Substitutions in a nanobody against an acylglycerol kinase family protein

The starting design is a nanobody (VHH) of 121 residues, and it has no reliably predicted position on its target, an acylglycerol kinase family protein from Lactobacillales. All structures here are computed, and the effect of each substitution is inferred from the modelled interface rather than measured.

Target sequence: MKKALLVVNPSSGGEQAQEYEKLAHQKLTTMFDEVVVLHTKKSGDAKNFTREAAVDRYHSVFVMGGDGTVNEGINGIAEQAHRPNFGFIPLGTVND

Starting design: EVQLVESGGGLVQPGGSLRLSCAASGSDFSTKGMAWYRQAPGKGRELVAGISSTGYTLYADSVKGRFTISRDNAKNTLYLQMNSLRPEDTAVYYCAFGSLLRLPTAENLYWGQGTLVTVSS

Backbone model:
């Protein structure tokens, strides 16, 4: 079973952030058997989320957010023995 | 062996408040997620609220702004403060223990026995 985590910083992406998140989630559900979506609320959340995905042996993690959120996402999996694939979802990619 | 014991349920009028507690034992809960689920008669269990080991919280849309999840790791206790209760909140409420990512899907969680909340005039 292929599992993906989508980490979203809802403060990124401007006025259309919820629409972009919905499109990203819909796209990922065509690619993966299970998709979990979590929203960051404070510094450190993305790192904690992607670390837990690595521990649970997720296939992939994806981040929608700015450079800080992306860096946290990368750092959460970097220390792990089993590392999910990592993807950054730019807003233009979701709209194609 | 993980044990989860819920308490604090009861009968309350619409608009009232209740506070549920879940006493947990048998593992180091400081590193794990915990959640409240509920099951109304004739329905499946649904996630009400979850809290990670680092304090990250999740809420079902139907309870946002009315319910507050919290945990006290020193006491190994999970809480749910329920305000502005409505008849549709009537259910058996279950405490659950597992990783944060398992809370939304209810997969591979440990469960308590439940506490009944009835919201009725």
């Amino acid at each position: 079973m292929k599992k993906a985590l989508l980490v979203v910083n809802p403060s990124s992406g401007g006025e259309q952030a919820q629409e972009y998140e919905k499109l990203a989630h819909q796209k990922l559900t065509t690619m993966f058997d299970e998709v979990v979506v979590l929203h960051t609320k404070k510094s450190g959340d993305a790192k904690n989320f992607t670390r837990e995905a690595a521990v649970d042996r997720y296939h992939s993690v994806f981040v929608m957010g700015g450079d800080g959120t992306v860096n946290e996402g990368i750092n959460g999996i970097a220390e792990q023995a089993h590392r999910p694939n990592f993807g950054f979802i730019p807003l233009g990619t979701v709209n194609d | 062996e993980v044990q989860l014991v819920e308490s604090g349920g009861g009968l309350v009028q619409p608009g009232g408040s209740l506070r549920l507690s879940c006493a947990a034992s048998g593992s180091d809960f400081s590193t794990k997620g915990m959640a409240w689920y509920r099951q109304a008669p004739g329905k499946g269990r649904e996630l009400v609220a979850g809290i990670s080991s680092t304090g990250y919280t999740l809420y079902a849309d139907s309870v946002k702004g009315r319910f507050t999840i919290s945990r006290d790791n020193a006491k190994n206790t999970l809480y749910l403060q329920m305000n502005s209760l409505r008849p549709e909140d009537t259910a058996v409420y279950y405490c659950a223990f597992g990783s944060l990512l398992r809370l939304p899907t209810a997969e591979n969680l440990y469960w308590g026995q439940g506490t009944l909340v009835t919201v009725s005039s």

Residues are numbered sequentially along each chain, not by an antibody scheme. Substitutions are always in the binder, whose variable loops are called CDRs, and target residues are labelled as such. Each mutant is made from, and compared with, the best design so far, called the parent.

1. What happens when Tyr56 to Trp and Thr57 to Gln are made together in CDR2? Result: The pair is predicted to diminish binding, and the starting design remains the parent. Trp enlarges the aromatic ring system, while Gln replaces a short, branched polar side chain with a longer one. Neither design can be placed reliably on the target, so contacts cannot explain the difference.

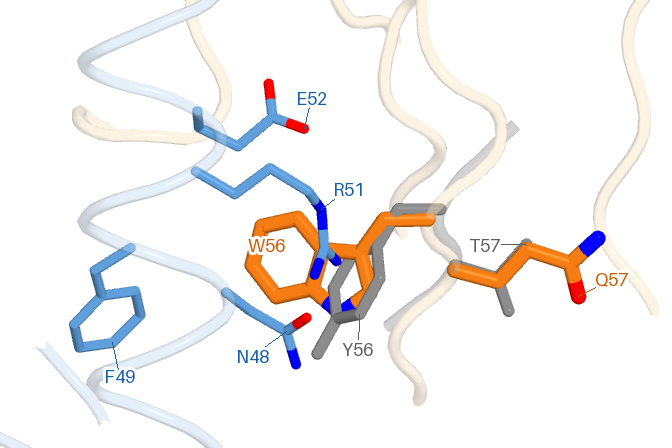
Tyr56 to Trp and Thr57 to Gln, with the parent overlaid on the mutant's pose, showing old side chains in gray, new ones in orange and target Asn48, Phe49, Arg51 and Glu52 in blue. Throughout, dashed lines are the polar contacts of just the one model drawn; the text counts only contacts that most of the models share.

2. How does the design respond to Tyr56 to Leu in CDR2 with Glu107 to Tyr in CDR3? Result: Predicted binding diminishes, and both are dropped. One loop loses an aromatic ring, and the other gains one in place of a negative charge. The binder's placement stays uncertain, and the two effects cannot be separated.

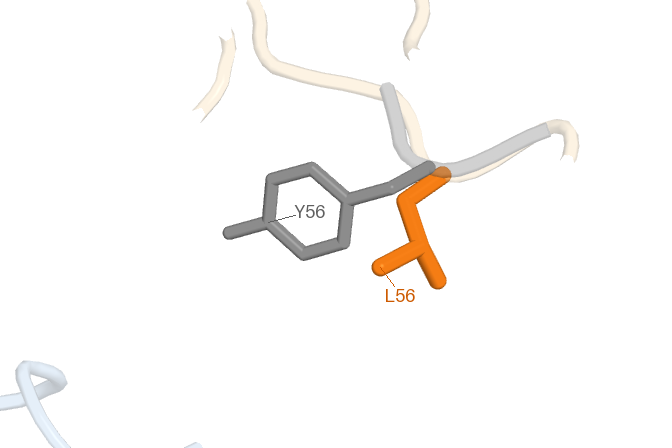
Tyr56 to Leu, with the parent overlaid on the mutant's pose and no target residue near enough to draw.

3. What does Tyr56 to Trp do alone? Result: It is predicted to diminish binding and is not kept. The larger ring is a disadvantage in this parent even without Gln57, though there is no trustworthy interface to show why.

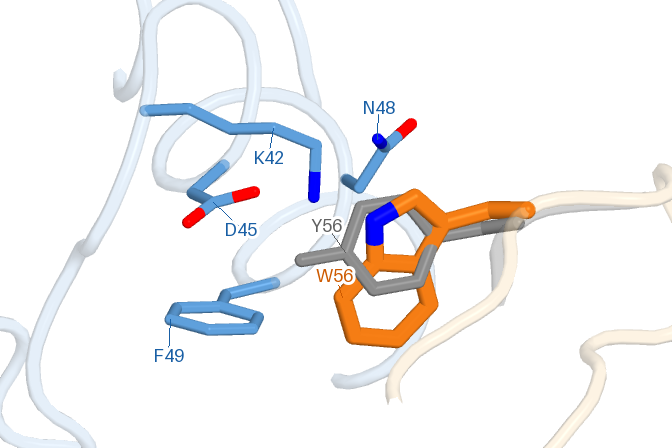
Tyr56 to Trp near target Lys42, Asp45, Asn48 and Phe49, with the parent overlaid on the mutant's pose.

4. What follows from Ser99 to Ala and Arg102 to Tyr, both in CDR3? Result: Together they are predicted to diminish binding, so the parent stands. Ala removes a hydroxyl group, and Tyr exchanges a flexible, positive side chain for a neutral ring. With the binder still unsettled on the target, the loss cannot be traced to a contact.

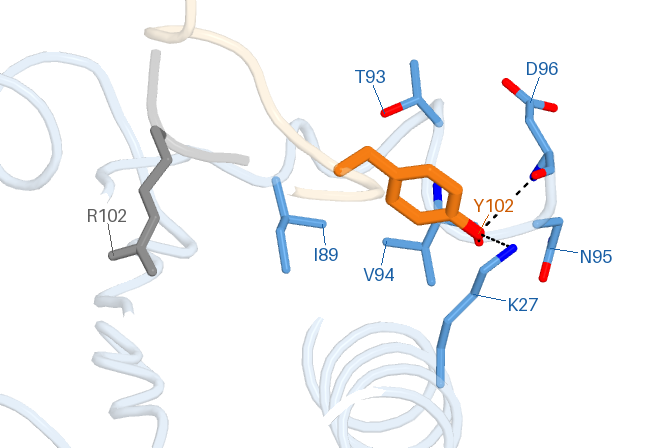
Arg102 to Tyr near target Lys27, Ile89, Thr93 and Asp96, with the parent overlaid on the mutant's pose.

5. How do Ser52 to Ile and Tyr56 to Trp in CDR2 fare alongside Ala106 to Gly in CDR3? Result: The combination is predicted to diminish binding and is set aside. It adds hydrophobic bulk to CDR2 and allows more backbone freedom in CDR3, but yields no dependable arrangement from which to read a cause.

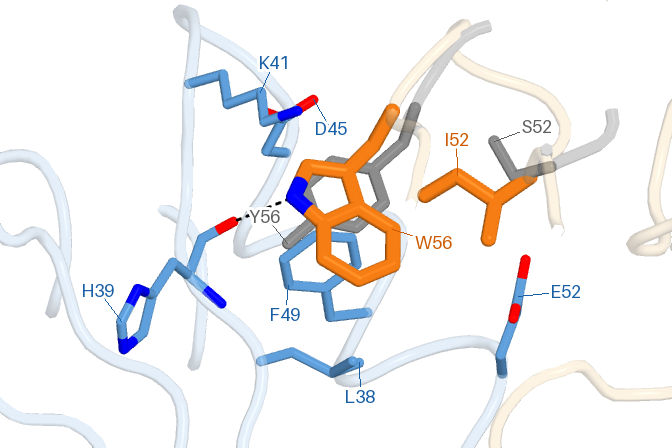
Tyr56 to Trp and Ser52 to Ile, with target Leu38, His39, Lys41, Asp45, Phe49 and Glu52.

6. What is the effect of Tyr56 to Phe? Result: Computed binding is diminished, and Tyr56 stays. Phe keeps the ring and lacks only the hydroxyl, which suggests that this polar group is useful. The uncertain placement leaves any partner for it unidentified.

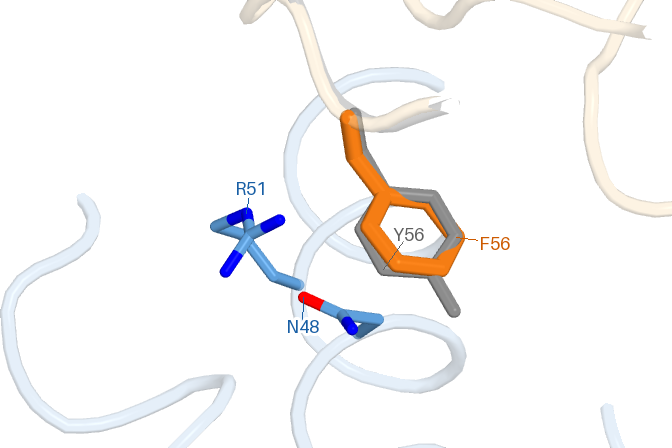
Tyr56 to Phe near target Asn48 and Arg51, with the parent overlaid on the mutant's pose.

7. What happens with Pro104 to Val in CDR3? Result: This substitution is predicted to boost binding greatly, and the mutant becomes the parent. The nanobody now takes a defined position, with Val104 resting against target Val36 on a strand. A small, branched hydrophobic side chain suits such a neighbour. Proline also restricts the backbone, so its removal may let CDR3 adopt a shape that fits the target. Either effect could contribute.

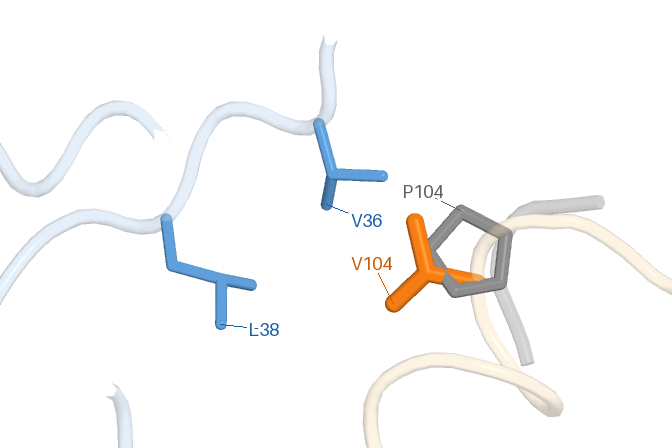
Pro104 to Val, with target Val36 and Leu38.

8. How does Thr57 to Gln in CDR2 affect this parent? Result: Predicted binding is essentially unchanged, and Thr57 is retained. Both residues make a backbone hydrogen bond to target Lys41. Such a bond needs no particular side chain, which probably explains the tolerance.

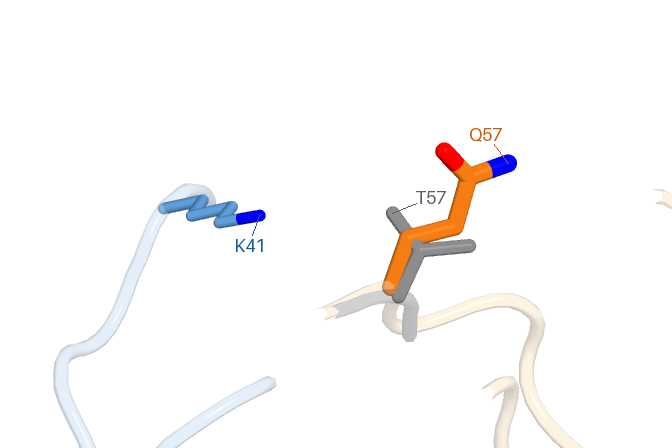
Thr57 to Gln, with target Lys41.

9. What comes of Ser52 to Ile and Tyr56 to Trp in CDR2, joined by Asn108 to Asp in CDR3? Result: The three are predicted to boost binding, and all pass into the new parent. Tyr56 lay against target Lys41, Asp45 and Phe49 and hydrogen-bonded to the backbone of target His39. Trp56 keeps that bond and most of the packing, trading target Asp45 for the hydrophobic Leu38, a plausible match for its broader ring. Ile52 only grazes target Asn48, while position 108 has no lasting contact before or after. Elsewhere, binder Thr54 gains a backbone hydrogen bond to target Lys42, and binder Thr57 a further hydrogen bond to target Lys41. Binder Leu100 gains packing against target Leu38 but loses its backbone hydrogen bond to target Glu52. No single substitution can take the credit, although the contrast with mutants 3 and 5 suggests that the surrounding sequence, now including Val104, matters.

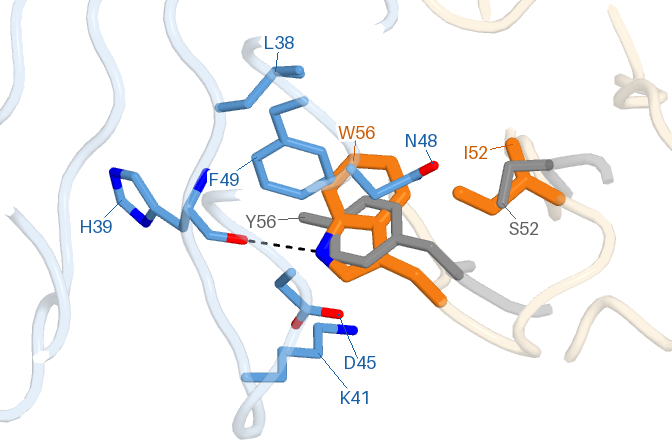
Tyr56 to Trp and Ser52 to Ile, with target Leu38, His39, Lys41, Asp45, Asn48 and Phe49.

10. What does Ser99 to Gln do in CDR3? Result: It is predicted to diminish binding sharply, so Ser99 stays. Ser only brushes target Glu52 and Asp56. Gln hydrogen-bonds to both the side chain and the backbone of target Glu52 and presses against target Asp56, but the binder shifts position. The longer side chain may make room for itself at the expense of the wider fit, so new hydrogen bonds need not mean a better interface.

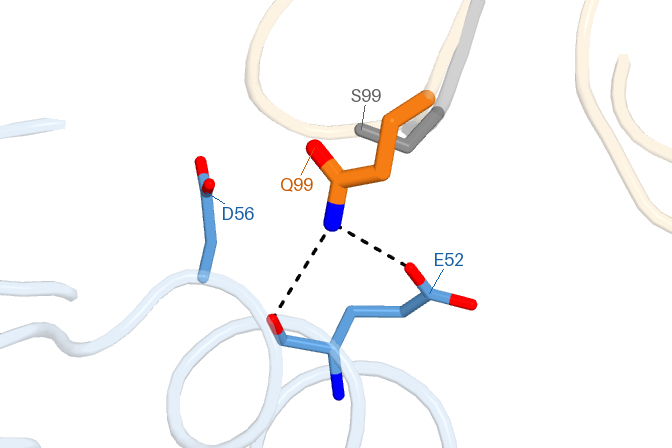
Ser99 to Gln, with target Glu52 and Asp56.

11. How does the parent respond to Trp56 to Tyr in CDR2, with Ser99 to Asp and Thr105 to His in CDR3? Result: Predicted binding is greatly diminished, and the mutant is discarded. It no longer has a reliable placement. In the parent, Trp56 lies against target Leu38, Lys41 and Phe49, and Thr105 against target Glu34. Asp99 would bring a negative charge beside target Glu52 and Asp56, so repulsion is plausible, but the other substitutions may share the cost.

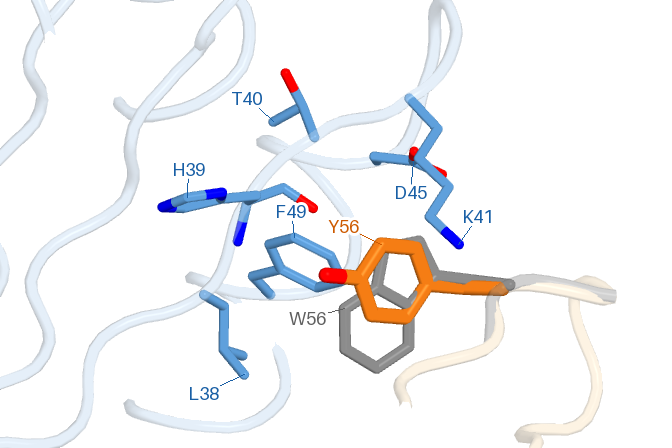
Trp56 to Tyr, overlaid on the parent's pose, near target Leu38, His39, Lys41, Asp45 and Phe49.

12. What is the outcome of Leu101 to Thr, Arg102 to Tyr and Glu107 to Asp, all in CDR3? Result: They are predicted to diminish binding severely, and none is kept. The binder's position becomes uncertain. The parent's Leu101 nestles against target Glu52, Ala53 and Tyr58, and its Arg102 forms a salt bridge with target Asp56. Thr offers less hydrophobic surface and Tyr cannot replace the positive charge, so either loss could matter. Asp107 preserves the charge of Glu107 with a shorter reach.

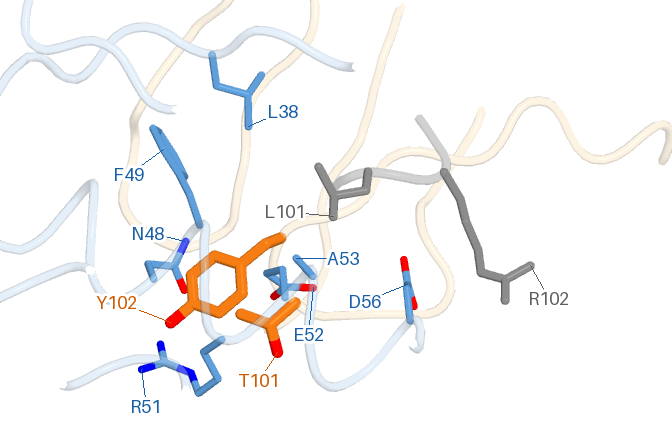
Leu101 to Thr and Arg102 to Tyr, overlaid on the parent's pose, near target Phe49, Glu52, Ala53 and Asp56.

13. What happens when Ser53 to Asn in CDR2 accompanies Glu107 to Thr in CDR3? Result: The pair is predicted to boost binding, making this mutant the parent. Glu107 formed a salt bridge with target Lys3 but also sat close to the negative target Glu34. Neutral Thr107 has no persistent contact, so relief from repulsion may outweigh the lost bridge. Neither Ser53 nor Asn53 holds a steady contact with the target, yet an indirect contribution from that substitution cannot be excluded.

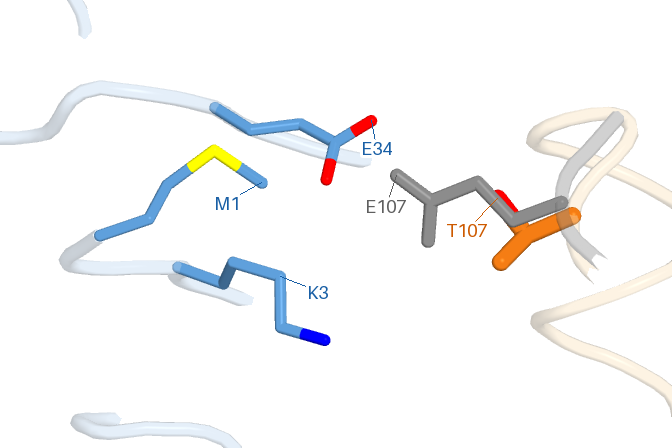
Glu107 to Thr, with target Met1, Lys3 and Glu34.

14. How do Ser99 to Pro and Leu101 to Phe fare in CDR3? Result: Modelled binding diminishes, and the parent is retained. Phe101 keeps the contacts of Leu with target Glu52, Ala53 and Tyr58 and also reaches target Leu5, Val36, Leu38 and Asp56. Pro99 gives up the light touch of Ser on target Glu52 and Asp56. These contacts do not readily explain the decline. Proline may strain the loop, or the ring may crowd the site.

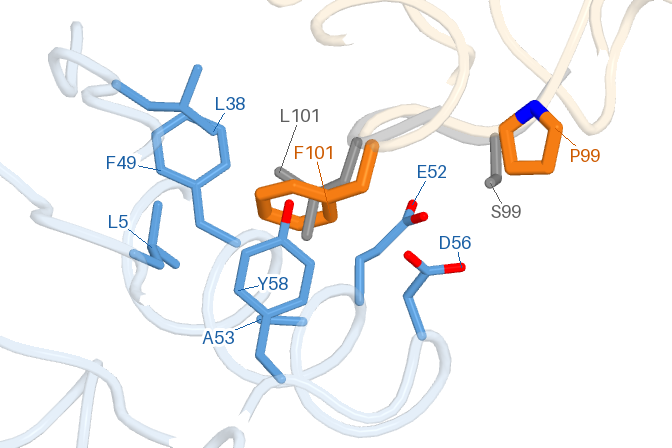
Leu101 to Phe and Ser99 to Pro, with target Leu5, Leu38, Phe49, Glu52, Ala53, Asp56 and Tyr58.

15. What follows from Leu58 to Met in CDR2 and Leu101 to Asn in CDR3? Result: These substitutions are predicted to diminish binding greatly and are dropped. No dependable placement remains. Binder Leu58 only skims target Lys41, whereas Leu101 sits against target Glu52, Ala53 and Tyr58. Putting a polar amide into that packed site is the likelier cause, in line with the Thr101 mutant, although neither tests position 101 alone.

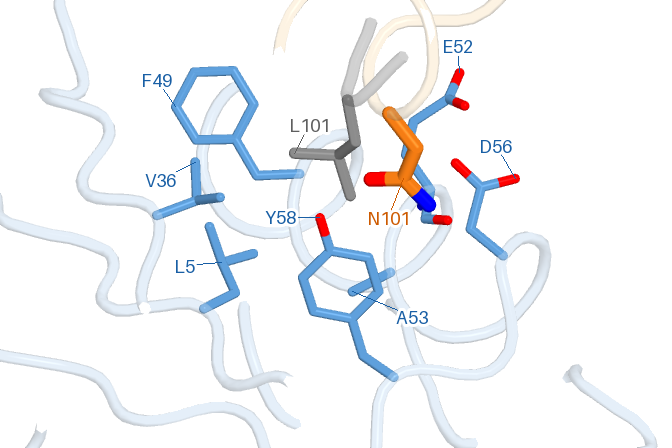
Leu101 to Asn, overlaid on the parent's pose, near target Leu5, Val36, Glu52, Ala53 and Tyr58.

16. What do Thr57 to Ser in CDR2 and Leu100 to Arg in CDR3 do together? Result: Predicted binding diminishes steeply, leaving the parent in place. The mutant cannot be positioned with confidence. Leu100 had rested on target Leu38, Phe49 and Glu52, a largely hydrophobic patch that probably suits a long, charged Arg poorly despite the nearby acid. Ser57 is the milder change, since it keeps a hydroxyl that could still bond to target Lys41, but its share is unknown.

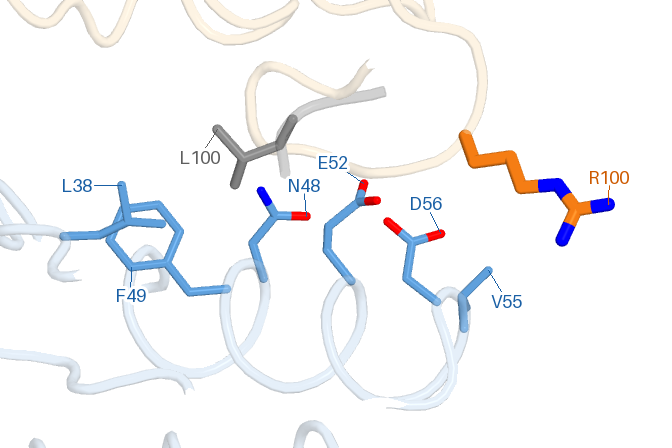
Leu100 to Arg, overlaid on the parent's pose, near target Leu38, Asn48, Phe49, Glu52, Val55 and Asp56.

17. How does the design fare with Trp56 to Tyr in CDR2, plus Ser99 to Glu and Arg102 to Lys in CDR3? Result: The set is predicted to diminish binding strongly and is not carried forward. The binder again loses its defined position. Tyr shrinks the ring that met target Leu38, and Lys keeps the charge that paired with target Asp56 but alters its geometry. Glu99 is a reasonable suspect, combining the length of Gln with the charge of Asp beside target Glu52 and Asp56, though its effect is not isolated.

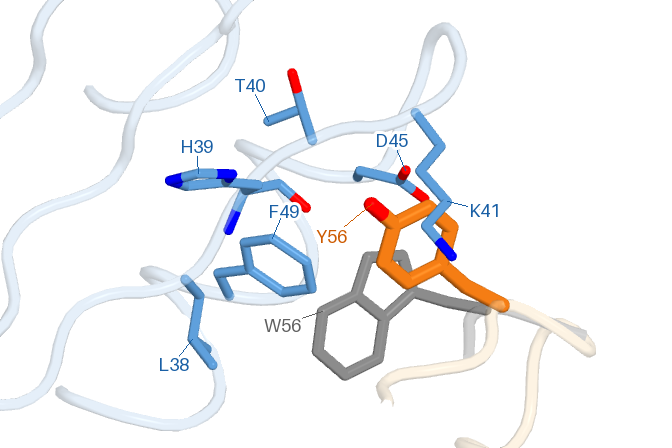
Trp56 to Tyr, overlaid on the parent's pose, near target Leu38, His39, Thr40, Lys41, Asp45 and Phe49.

18. What is the effect of Leu100 to Val in CDR3? Result: It is predicted to diminish binding, so Leu100 stays. Val still meets target Phe49 and Glu52 but no longer reaches target Leu38. Binder Leu101 and Val104 now pack against that residue, apparently without making up the loss. Reach therefore seems to matter here as well as hydrophobicity.

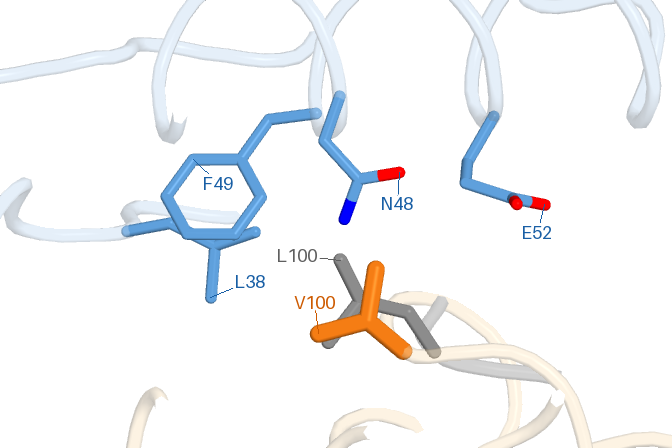
Leu100 to Val, with target Leu38, Asn48, Phe49 and Glu52.

The best design overall is mutant 13, which has a confidently modelled interface and is predicted to bind far better than the start. It carries Ser52 to Ile, Ser53 to Asn, Tyr56 to Trp, Pro104 to Val, Glu107 to Thr and Asn108 to Asp.

Final design: EVQLVESGGGLVQPGGSLRLSCAASGSDFSTKGMAWYRQAPGKGRELVAGIINTGWTLYADSVKGRFTISRDNAKNTLYLQMNSLRPEDTAVYYCAFGSLLRLVTATDLYWGQGTLVTVSS

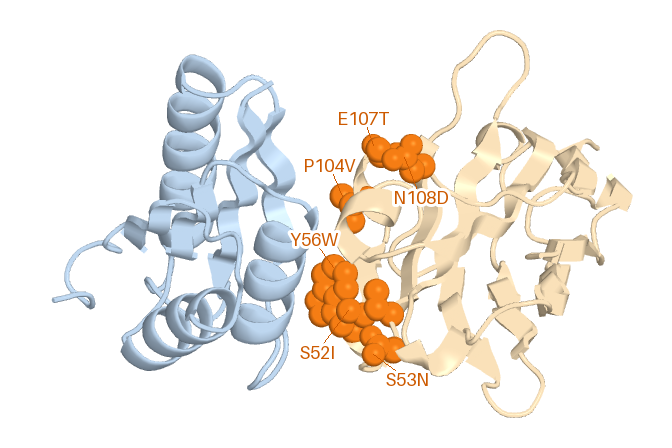
The whole final complex, with the target pale blue, the binder pale orange and side chains that differ from the start as orange spheres.

Against this target, the predictions favor an interface shared between CDR2 and CDR3. In CDR2 they favor an aromatic residue at position 56 that can also donate a hydrogen bond, as Trp does by covering target Leu38, Lys41 and Phe49 while bonding to the backbone of target His39. Binder Thr54 and Thr57 add hydrogen bonds to target Lys42 and Lys41, largely through the backbone.

In CDR3 they favor Leu100, long enough to span target Leu38, Phe49 and Glu52, and hydrophobic Leu101 against target Glu52, Ala53 and Tyr58, with positive Arg102 paired to target Asp56. Val in place of Pro at position 104 is the one substitution that gives a large predicted gain alone. Position 99 does best as a small Ser, and a small neutral residue at 107 may suit the neighbourhood of target Glu34.

The predictions argue most directly against Pro104, a longer side chain such as Gln at 99 and a shorter one at 100. Judging only from combined substitutions, they also disfavor acidic residues at 99, Arg at 100, polar residues at 101 and replacing Arg102.